An aspartate stands out at this binding site because most of its neighbors are uncharged: threonines, glycines, serines, leucines and a few aromatics. It belongs to a DUF6923 domain-containing protein from the fungus Colletotrichum, shown here as a sequence that may be only one domain of the whole. The binder was a nanobody, a single antibody domain that reaches its target mainly through three loops, CDR1, CDR2 and CDR3. No binding was measured for anything described here; structures and outcomes alike are computed predictions.

Target: MGYNAREEYLYAVSQDSDDYKVIRILANGSTTDVAAIKKLTTGLFNSGDVDESGQYWISTGGTDWYQYNLNPGTAGYGTLVSNGTLSGTGGYTIGDWTVVPGAGGGDLWSLGVKGQSAFLLRWNKVTKVFTVVRELGNLTGATGTTVPFWGASYATSDGFLFAFENGSGQVWRISVAGTVANLRMSDAPPSNQNDGARCLDSGAV

Starting nanobody: QVQLQESGGGLVQPGGSLRLSCAASGSISLFIKTGWYRQPPGKQREWVATIYANGSTDYADSVKGRFAISRDNAKNTVYLQMNDLKPEDTAVYYCNAIYGRYQSWGQGTQVTVSS

A model of the two together, with the target as the first chain:
Amino acid sequence: MGYNAREEYLYAVSQDSDDYKVIRILANGSTTDVAAIKKLTTGLFNSGDVDESGQYWISTGGTDWYQYNLNPGTAGYGTLVSNGTLSGTGGYTIGDWTVVPGAGGGDLWSLGVKGQSAFLLRWNKVTKVFTVVRELGNLTGATGTTVPFWGASYATSDGFLFAFENGSGQVWRISVAGTVANLRMSDAPPSNQNDGARCLDSGAV
Amino acid sequence: QVQLQESGGGLVQPGGSLRLSCAASGSISLFIKTGWYRQPPGKQREWVATIYANGSTDYADSVKGRFAISRDNAKNTVYLQMNDLKPEDTAVYYCNAIYGRYQSWGQGTQVTVSS
């Protein structure tokens, strides 16, 4: 899900049955269809954000990706610009990706997981590959058989990524430049509440 | 929530083979990825192998070339073929699936490689 600041609308992927589409969400909660999606592979979408150029980047865990033009008033509004497929993500589990304004040239940032450790990942929009920027360690304090899943994220214009871990309900602030210590915020709502906000939660806090 | 059930674990001599199965209660065509993890005695759970929705695969360095992950969408089952097993492969093996923003785990199957 992504918020297009250029027009102040929310965008999401509707995944009803096999009828996938990009939708625009109005203030009254109603939706308008923007584009039908012809998926390259199976699997549900879990990642999405709108960049500062009005491009909507969505993916299935970072392996299949799609770029839609959401610049209103252009001839290409609502059209697929490009898509592609990667040969995996290196074993990292990715639950969302997010544009951090002014950081990484508008690339997409994620907290990925391998084992119990969190990793700051950056997806290069030109080469279409992930780079491991930094290992962040076992942020949530997971023990035993617990493997974290960072299922939602958002960013602020001052270079921070805020990530929500579904199992623990923890929210962490991560400096993408690494100049400030990682900070656990307050406890977040349970993961099922966050799931219900998937279409509407792209601009929260 | 999709339920996962592992099977195929057991006792095997070094150099032997086992095939693990992970049966899902729902359609695995909705999964973004399915993976195998293992927890050796006294250690944290570690990643072993992944198969993605597009069919590509990734392996931990310690098992690359010896283990193969595959799937059968018609049977809603993911497999881990383990060859040339070593004592350090002894662990409880867990199946994992990611679908949308959700994660499911199986209850595990014991693999013991005894010298």

Both chains are numbered sequentially from their first residue, so the nanobody positions do not follow an antibody numbering scheme.

The aspartate is D64 of the target. In the starting model, the nanobody's N54, in CDR2, hydrogen-bonded to it and to the backbone of the target's L86. Nearby, Y52, S56 and D58 lined the target's S87–G91 loop. CDR1 ran along T42–L44, and CDR3 reached N46, T93 and V147. Framework residues Q44, R45 and W47 added contacts at the edge. This design was the first baseline. Each variant was compared with the best design so far, and replaced it only by scoring above it.

## Variant 1: Y52H/Y99M

The first variant joined a CDR2 mutation, Y52H, to a CDR3 mutation, Y99M. It scored above the baseline and became the new one. Y52 had rested against the target's T63, G88 and T89 and hydrogen-bonded to T89 and to the backbone of T89 and G91. H52 kept the packing but not those bonds. Y99 had made little contact with L44, whereas M99 packed against it, probably because both side chains are hydrophobic. Elsewhere, D58 gained contact with G88 and G91, while K33 lost its bond to the backbone of Y92. The two mutations were not separated, so neither can claim the gain.

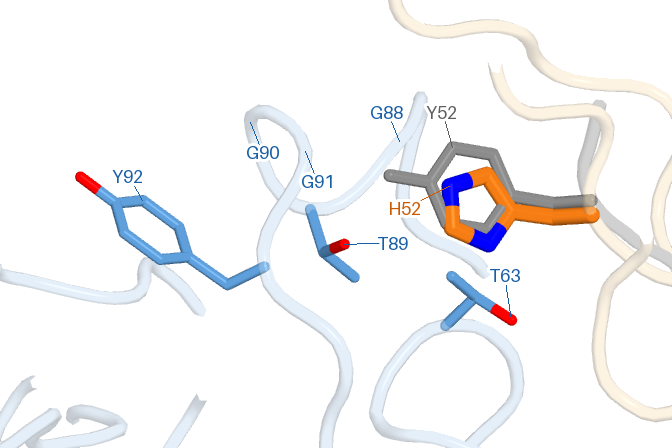
Y52H in CDR2, with the old side chain in gray, the new one in orange and target residues including T63, G88 and T89 in blue. These views use one predicted model apiece and draw its polar contacts as dashes; some don't hold up in repeat predictions, and the text doesn't count them.

## Variant 2: S29P/D58Q

S29P in CDR1 was paired with D58Q in CDR2, and the variant scored far below the baseline, which stood. S29 had touched T42 and made backbone hydrogen bonds to T42 and G43. D58 had lain against G88, G90 and G91, its side chain bonded to the backbone of T89, G90 and G91. The model could not place either replacement reliably. Glutamine is polar but lacks aspartate's negative charge, which may have mattered on this glycine-rich loop, though S29P could equally have caused the fall.

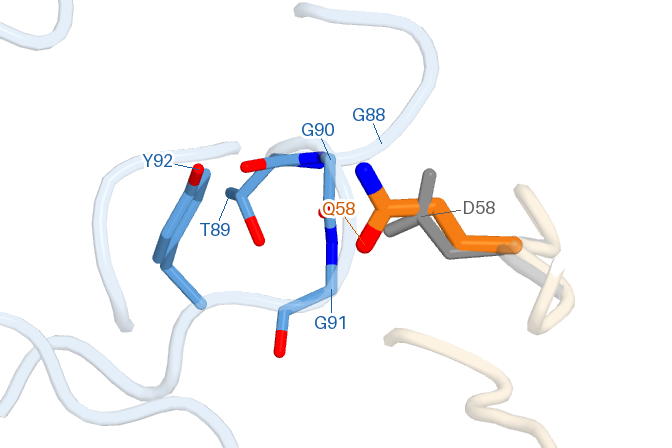
D58Q laid onto the earlier design's pose, beside target residues G88 to Y92.

## Variant 3: S56F/D58S

Two CDR2 mutations, S56F and D58S, were made together. The result was again far below the baseline, which was kept. S56 had been a small residue against the target's S87, with a side-chain hydrogen bond to the backbone of G88. D58 had held its three backbone partners, T89, G90 and G91. Neither new side chain was modelled with confidence. Phenylalanine is much bulkier than serine and cannot form a side-chain hydrogen bond, a likely handicap here, but the D58S mutation clouds the verdict.

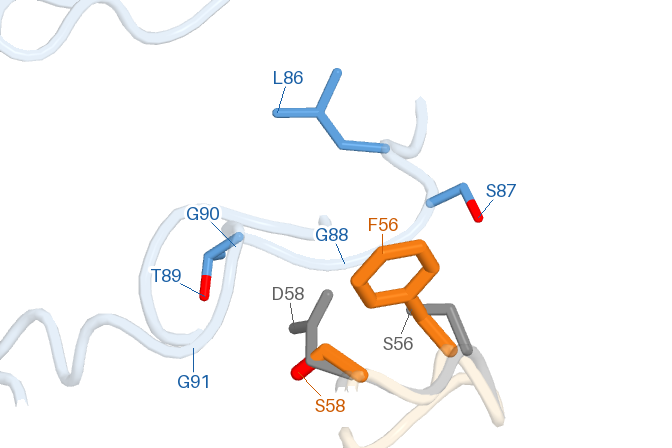
S56F and D58S laid onto the earlier design's pose, beside the target's L86 to G91.

## Variant 4: I32Y/H52L

I32Y in CDR1 and H52L in CDR2 took the score far below the baseline, so neither was carried forward. I32 had packed against L44, N46 and T60. Y32 instead met T60 and G61 and hydrogen-bonded to the backbone of I94. H52 had touched T63, G88 and T89, but L52 kept only T63. The whole binder shifted, and contacts were lost at a distance: S29 to T42, Q44 to Q116, and W47 to G91. The larger tyrosine may have helped to push the binder out of place, although the pair cannot be untangled.

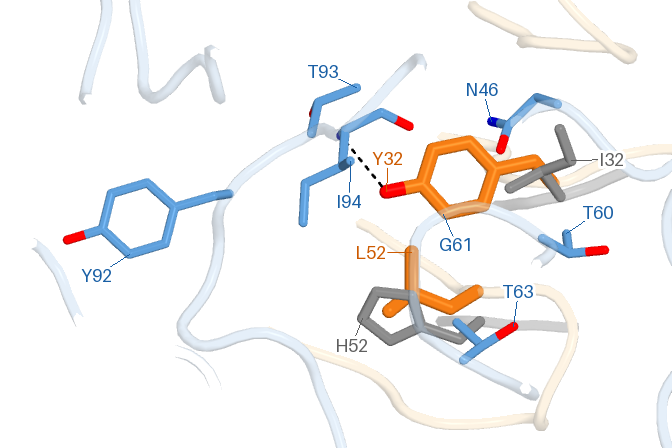
I32Y and H52L, with target residues including T60, G61, T63 and I94.

## Variant 5: N54Y/I98V

This variant combined N54Y in CDR2 with I98V in CDR3, and it scored far below the baseline, which did not change. N54 had packed against T41 and D64 while hydrogen-bonding to D64 and to the backbone of L86. I98 had sat against T93 and F149. Confidence in the placement of both new residues was low. Tyrosine is far larger than asparagine and may not have fitted beside D64, but I98V was changed at the same time.

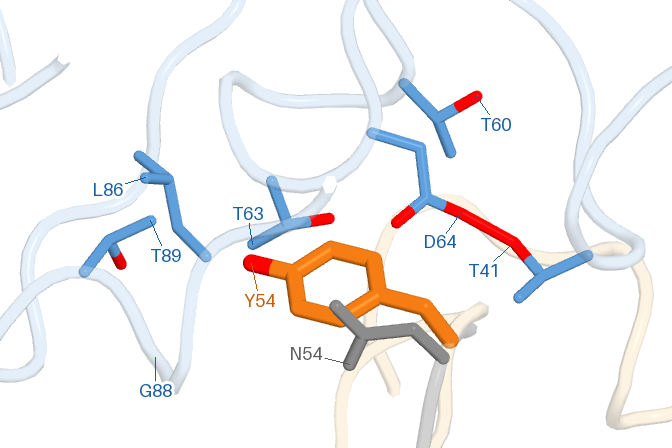
N54Y laid onto the earlier design's pose, beside target residues including T41, D64 and L86.

## Variant 6: S56R/G100S

S56R in CDR2 came with G100S in CDR3. The score dropped far below the baseline, and both mutations were left behind. S56 had its contact with S87 and its bond to the backbone of G88; G100 had lain close to L44, F45, N46 and F149 without substantial contact. The modelled positions of R56 and S100 were unreliable. Arginine is long and charged where serine was small and neutral, a plausible source of trouble, but the share owed to G100S is unknown.

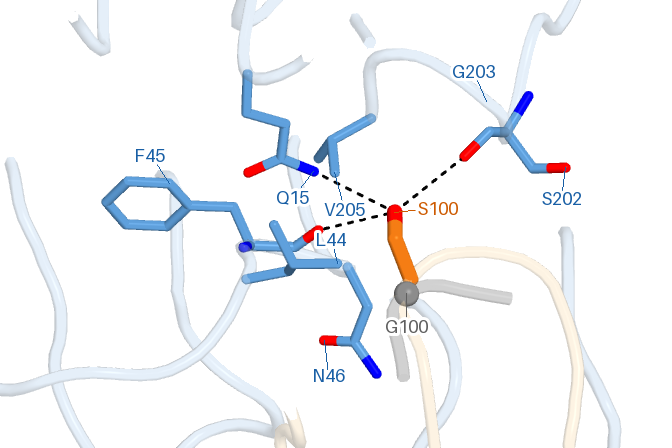
G100S in CDR3, near target residues including L44, F45 and N46.

## Variant 7: F31K/D58R

With F31K in CDR1 and D58R in CDR2, the score was far below that of the baseline, which remained in place. F31 had only grazed G43, so it had little to lose. D58 had far more, with its bonds to the backbone of T89, G90 and G91. The model settled on no dependable position for either lysine or arginine. D58R reversed the charge at a well-bonded position, which probably hurt, though F31K was not tested apart from it.

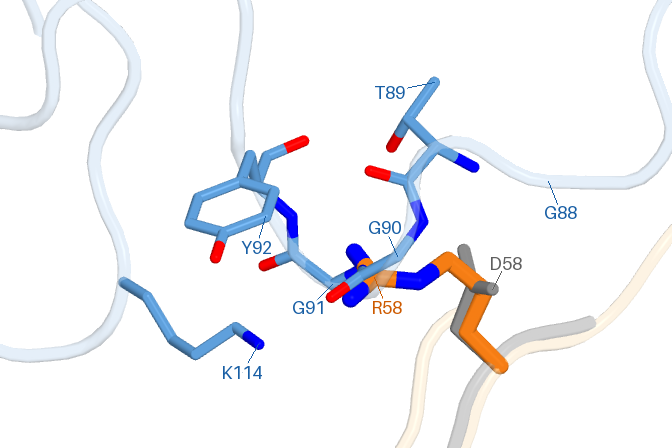
D58R laid onto the earlier design's pose, beside target residues including G88 to Y92 and K114.

## Variant 8: N54H

N54H was made alone, and it too scored far below the baseline, which was retained. This time the fall belonged to a single mutation. N54's contacts were those with T41, D64 and the backbone of L86, and H54 could not be placed confidently among them. Histidine is polar as well, so polarity alone was evidently not enough; its larger ring may have fitted poorly.

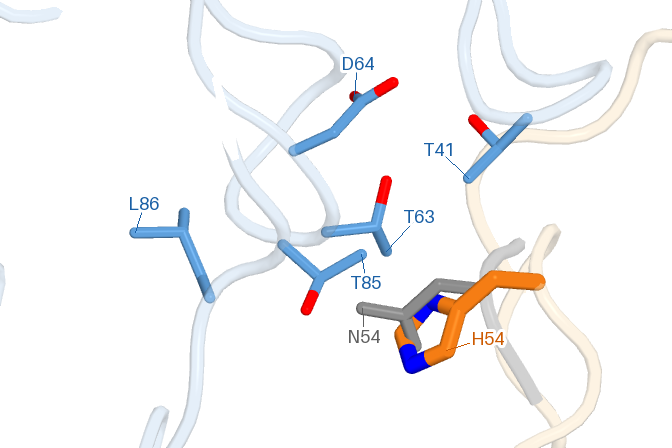
N54H in CDR2, beside target residues including T41, D64 and L86.

## Variant 9: F31M/I98V

F31M in CDR1 and I98V in CDR3 were introduced together, and the variant scored far below the baseline, which held. F31 had made only slight contact with G43, while I98 had packed against T93 and F149. Neither M31 nor V98 had a trustworthy modelled position. Valine is slightly smaller than isoleucine and may have filled the space by T93 and F149 less well, yet so large a fall from two mild mutations is not explained by the contacts.

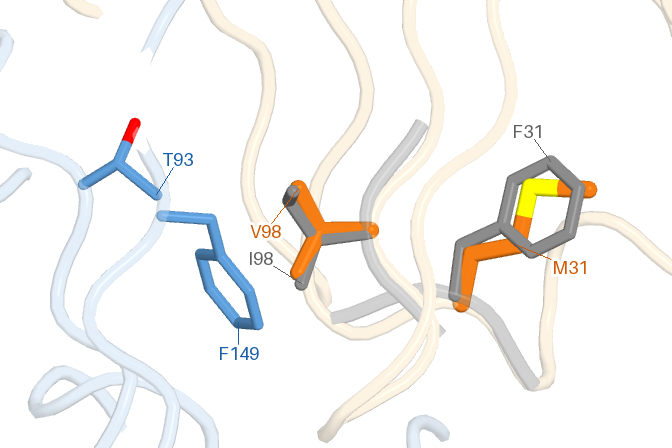
F31M and I98V laid onto the earlier design's pose, with target residues T93 and F149.

## Variant 10: A53L/G100F

A53L in CDR2 and G100F in CDR3 both enlarged a small residue. The variant scored far below the baseline, and neither mutation was kept. A53 had lain near T41, T42, G43 and T60, and G100 near L44, F45, N46 and F149, both without firm contacts. The new side chains had no well-defined place in the model. Crowding is the likely reason, at one position or both.

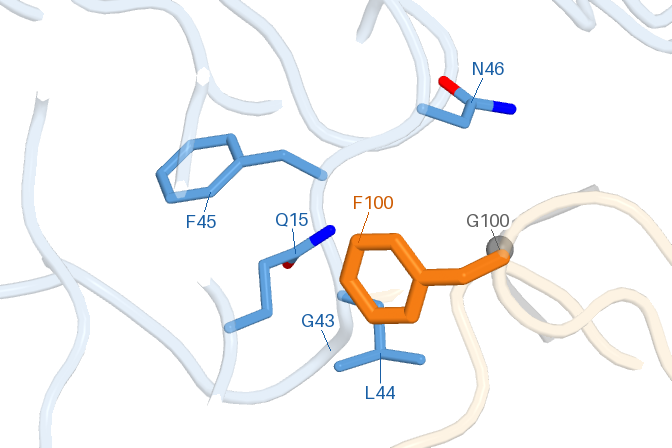
G100F laid onto the earlier design's pose, near target residues including G43 to N46.

## Variant 11: I32T/Q103L

I32T in CDR1 was joined to Q103L in CDR3, and the score fell far below the baseline, which was unchanged. I32 had packed against L44, N46 and T60. The side chain of Q103 had hydrogen-bonded to the backbone of V147, something leucine cannot do. Both replacements were modelled without confidence. Losing that bond may have contributed, but this variant alone could not say which mutation was to blame.

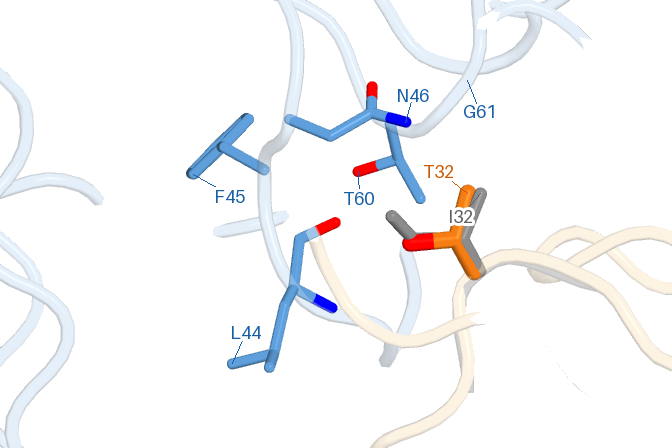
I32T laid onto the earlier design's pose, beside target residues L44 to N46, T60 and G61.

## Variant 12: I32T

Here I32T was made without any partner. It scored above the baseline and became the new one. T32 gave up packing against L44 and N46 but kept T60, and its side chain hydrogen-bonded to the backbone of L44. K33 now packed against T93, and G100 formed a backbone hydrogen bond to N46. Threonine's ability to hydrogen-bond, which isoleucine lacks, may account for the gain. The comparison also placed the previous variant's fall on the addition of Q103L.

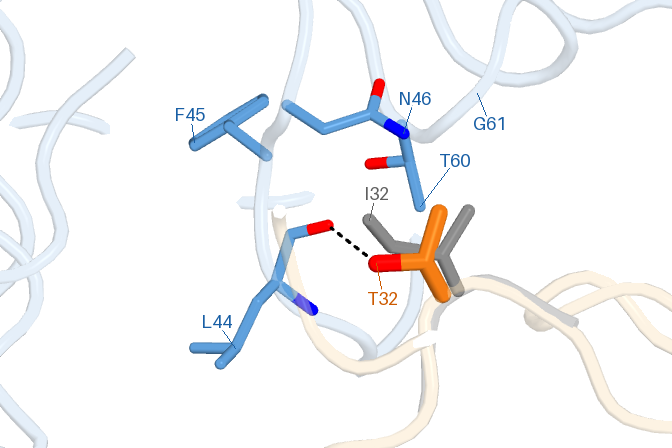
I32T in CDR1, beside target residues L44 to N46, T60 and G61.

## Variant 13: S29L

S29L, a single CDR1 mutation, scored far below the baseline, which was kept. S29 had touched T42 and formed backbone hydrogen bonds to T42 and G43. L29 was not modelled in any reliable position. Leucine is bulkier than serine and cannot hydrogen-bond through its side chain, so it may have suited this polar stretch poorly. The lost bonds were the backbone's, however, and the contacts do not fully explain the size of the fall.

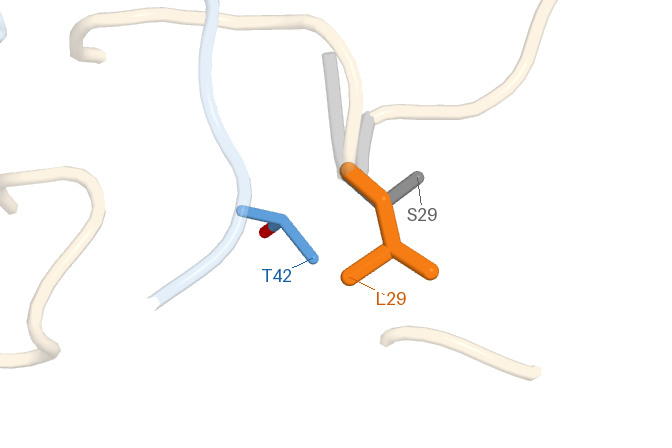
S29L laid onto the earlier design's pose, beside the target's T42.

## Variant 14: K33E/A53G

K33E in CDR1 was combined with A53G in CDR2. The pair scored above the baseline and was carried forward. E33 kept what K33 had, a hydrogen bond to T93 and packing against it, despite the reversed charge. A53 had made no firm contact, whereas G53 formed a backbone hydrogen bond to T42, and S29 lost its own backbone bond to that residue. The smaller glycine may have allowed a closer approach, but the gain belongs to the pair.

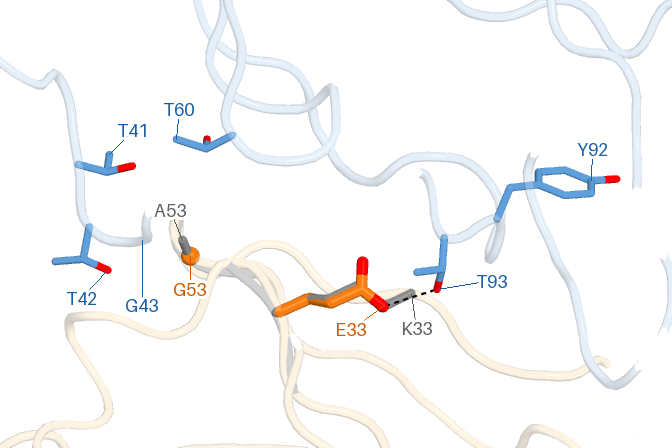
K33E and A53G, with target residues including T42, T60 and T93.

## Variant 15: T32L

T32L scored far below the baseline, which therefore stood. T32 had hydrogen-bonded to the backbone of L44 and packed against T60. L32 packed against more of the target, touching G43, L44, N46 and T60, and R101 even formed a salt bridge with D195. Leucine cannot replace threonine's side-chain hydrogen bond, which may be part of the answer, but the contacts do not explain so large a fall.

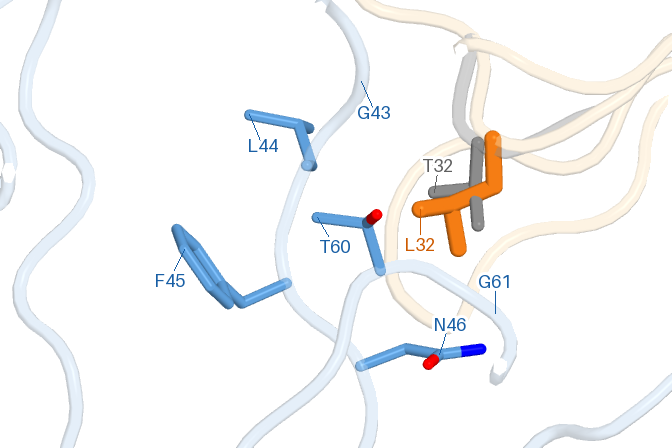
T32L in CDR1, beside target residues including G43, L44, N46 and T60.

## The best design

The best design was the one reached with K33E/A53G. It carried five mutations, Y52H, Y99M, I32T, K33E and A53G, and scored far above the starting nanobody.

Final nanobody: QVQLQESGGGLVQPGGSLRLSCAASGSISLFTETGWYRQPPGKQREWVATIHGNGSTDYADSVKGRFAISRDNAKNTVYLQMNDLKPEDTAVYYCNAIMGRYQSWGQGTQVTVSS

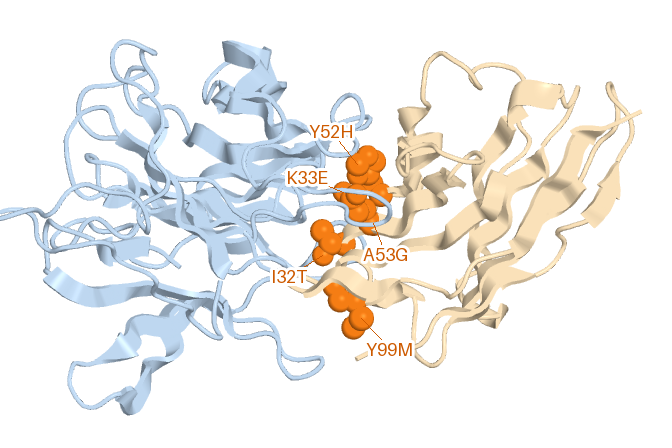
The whole final complex, with the target in pale blue, the binder in pale orange and the side chains that differ from the start as orange spheres.

## What this target wants from a binder

The predictions favored a binder that meets this site with small, polar side chains in CDR1 and CDR2. The clearest case was N54, beside D64 and L86: histidine alone scored far below it, and tyrosine did so in company. At position 32, threonine scored above isoleucine and far above leucine, so a small side chain able to bond to the backbone of L44 was preferred to greasier packing. S29 was best left as serine, since leucine alone was costly.

Other lessons carry more doubt. D58 bonded to the backbone of T89, G90 and G91, and glutamine, serine and arginine all accompanied large falls, always with a second mutation. An acid is the safer choice there. S56 probably needs to stay small, and I98 to stay isoleucine, on similarly mixed evidence. Q103, bonded to the backbone of V147, looks worth keeping, because adding Q103L to the favorable I32T undid its gain.

Glycine at 53 and glutamate at 33 were favored as a pair, as were histidine at 52 and methionine at 99. Bulk near G53 and G100 is best avoided, though it was tested at both positions at once. Above all, the predictions warned against judging a mutation by how much it touches: L32 gained contacts and still scored far below T32.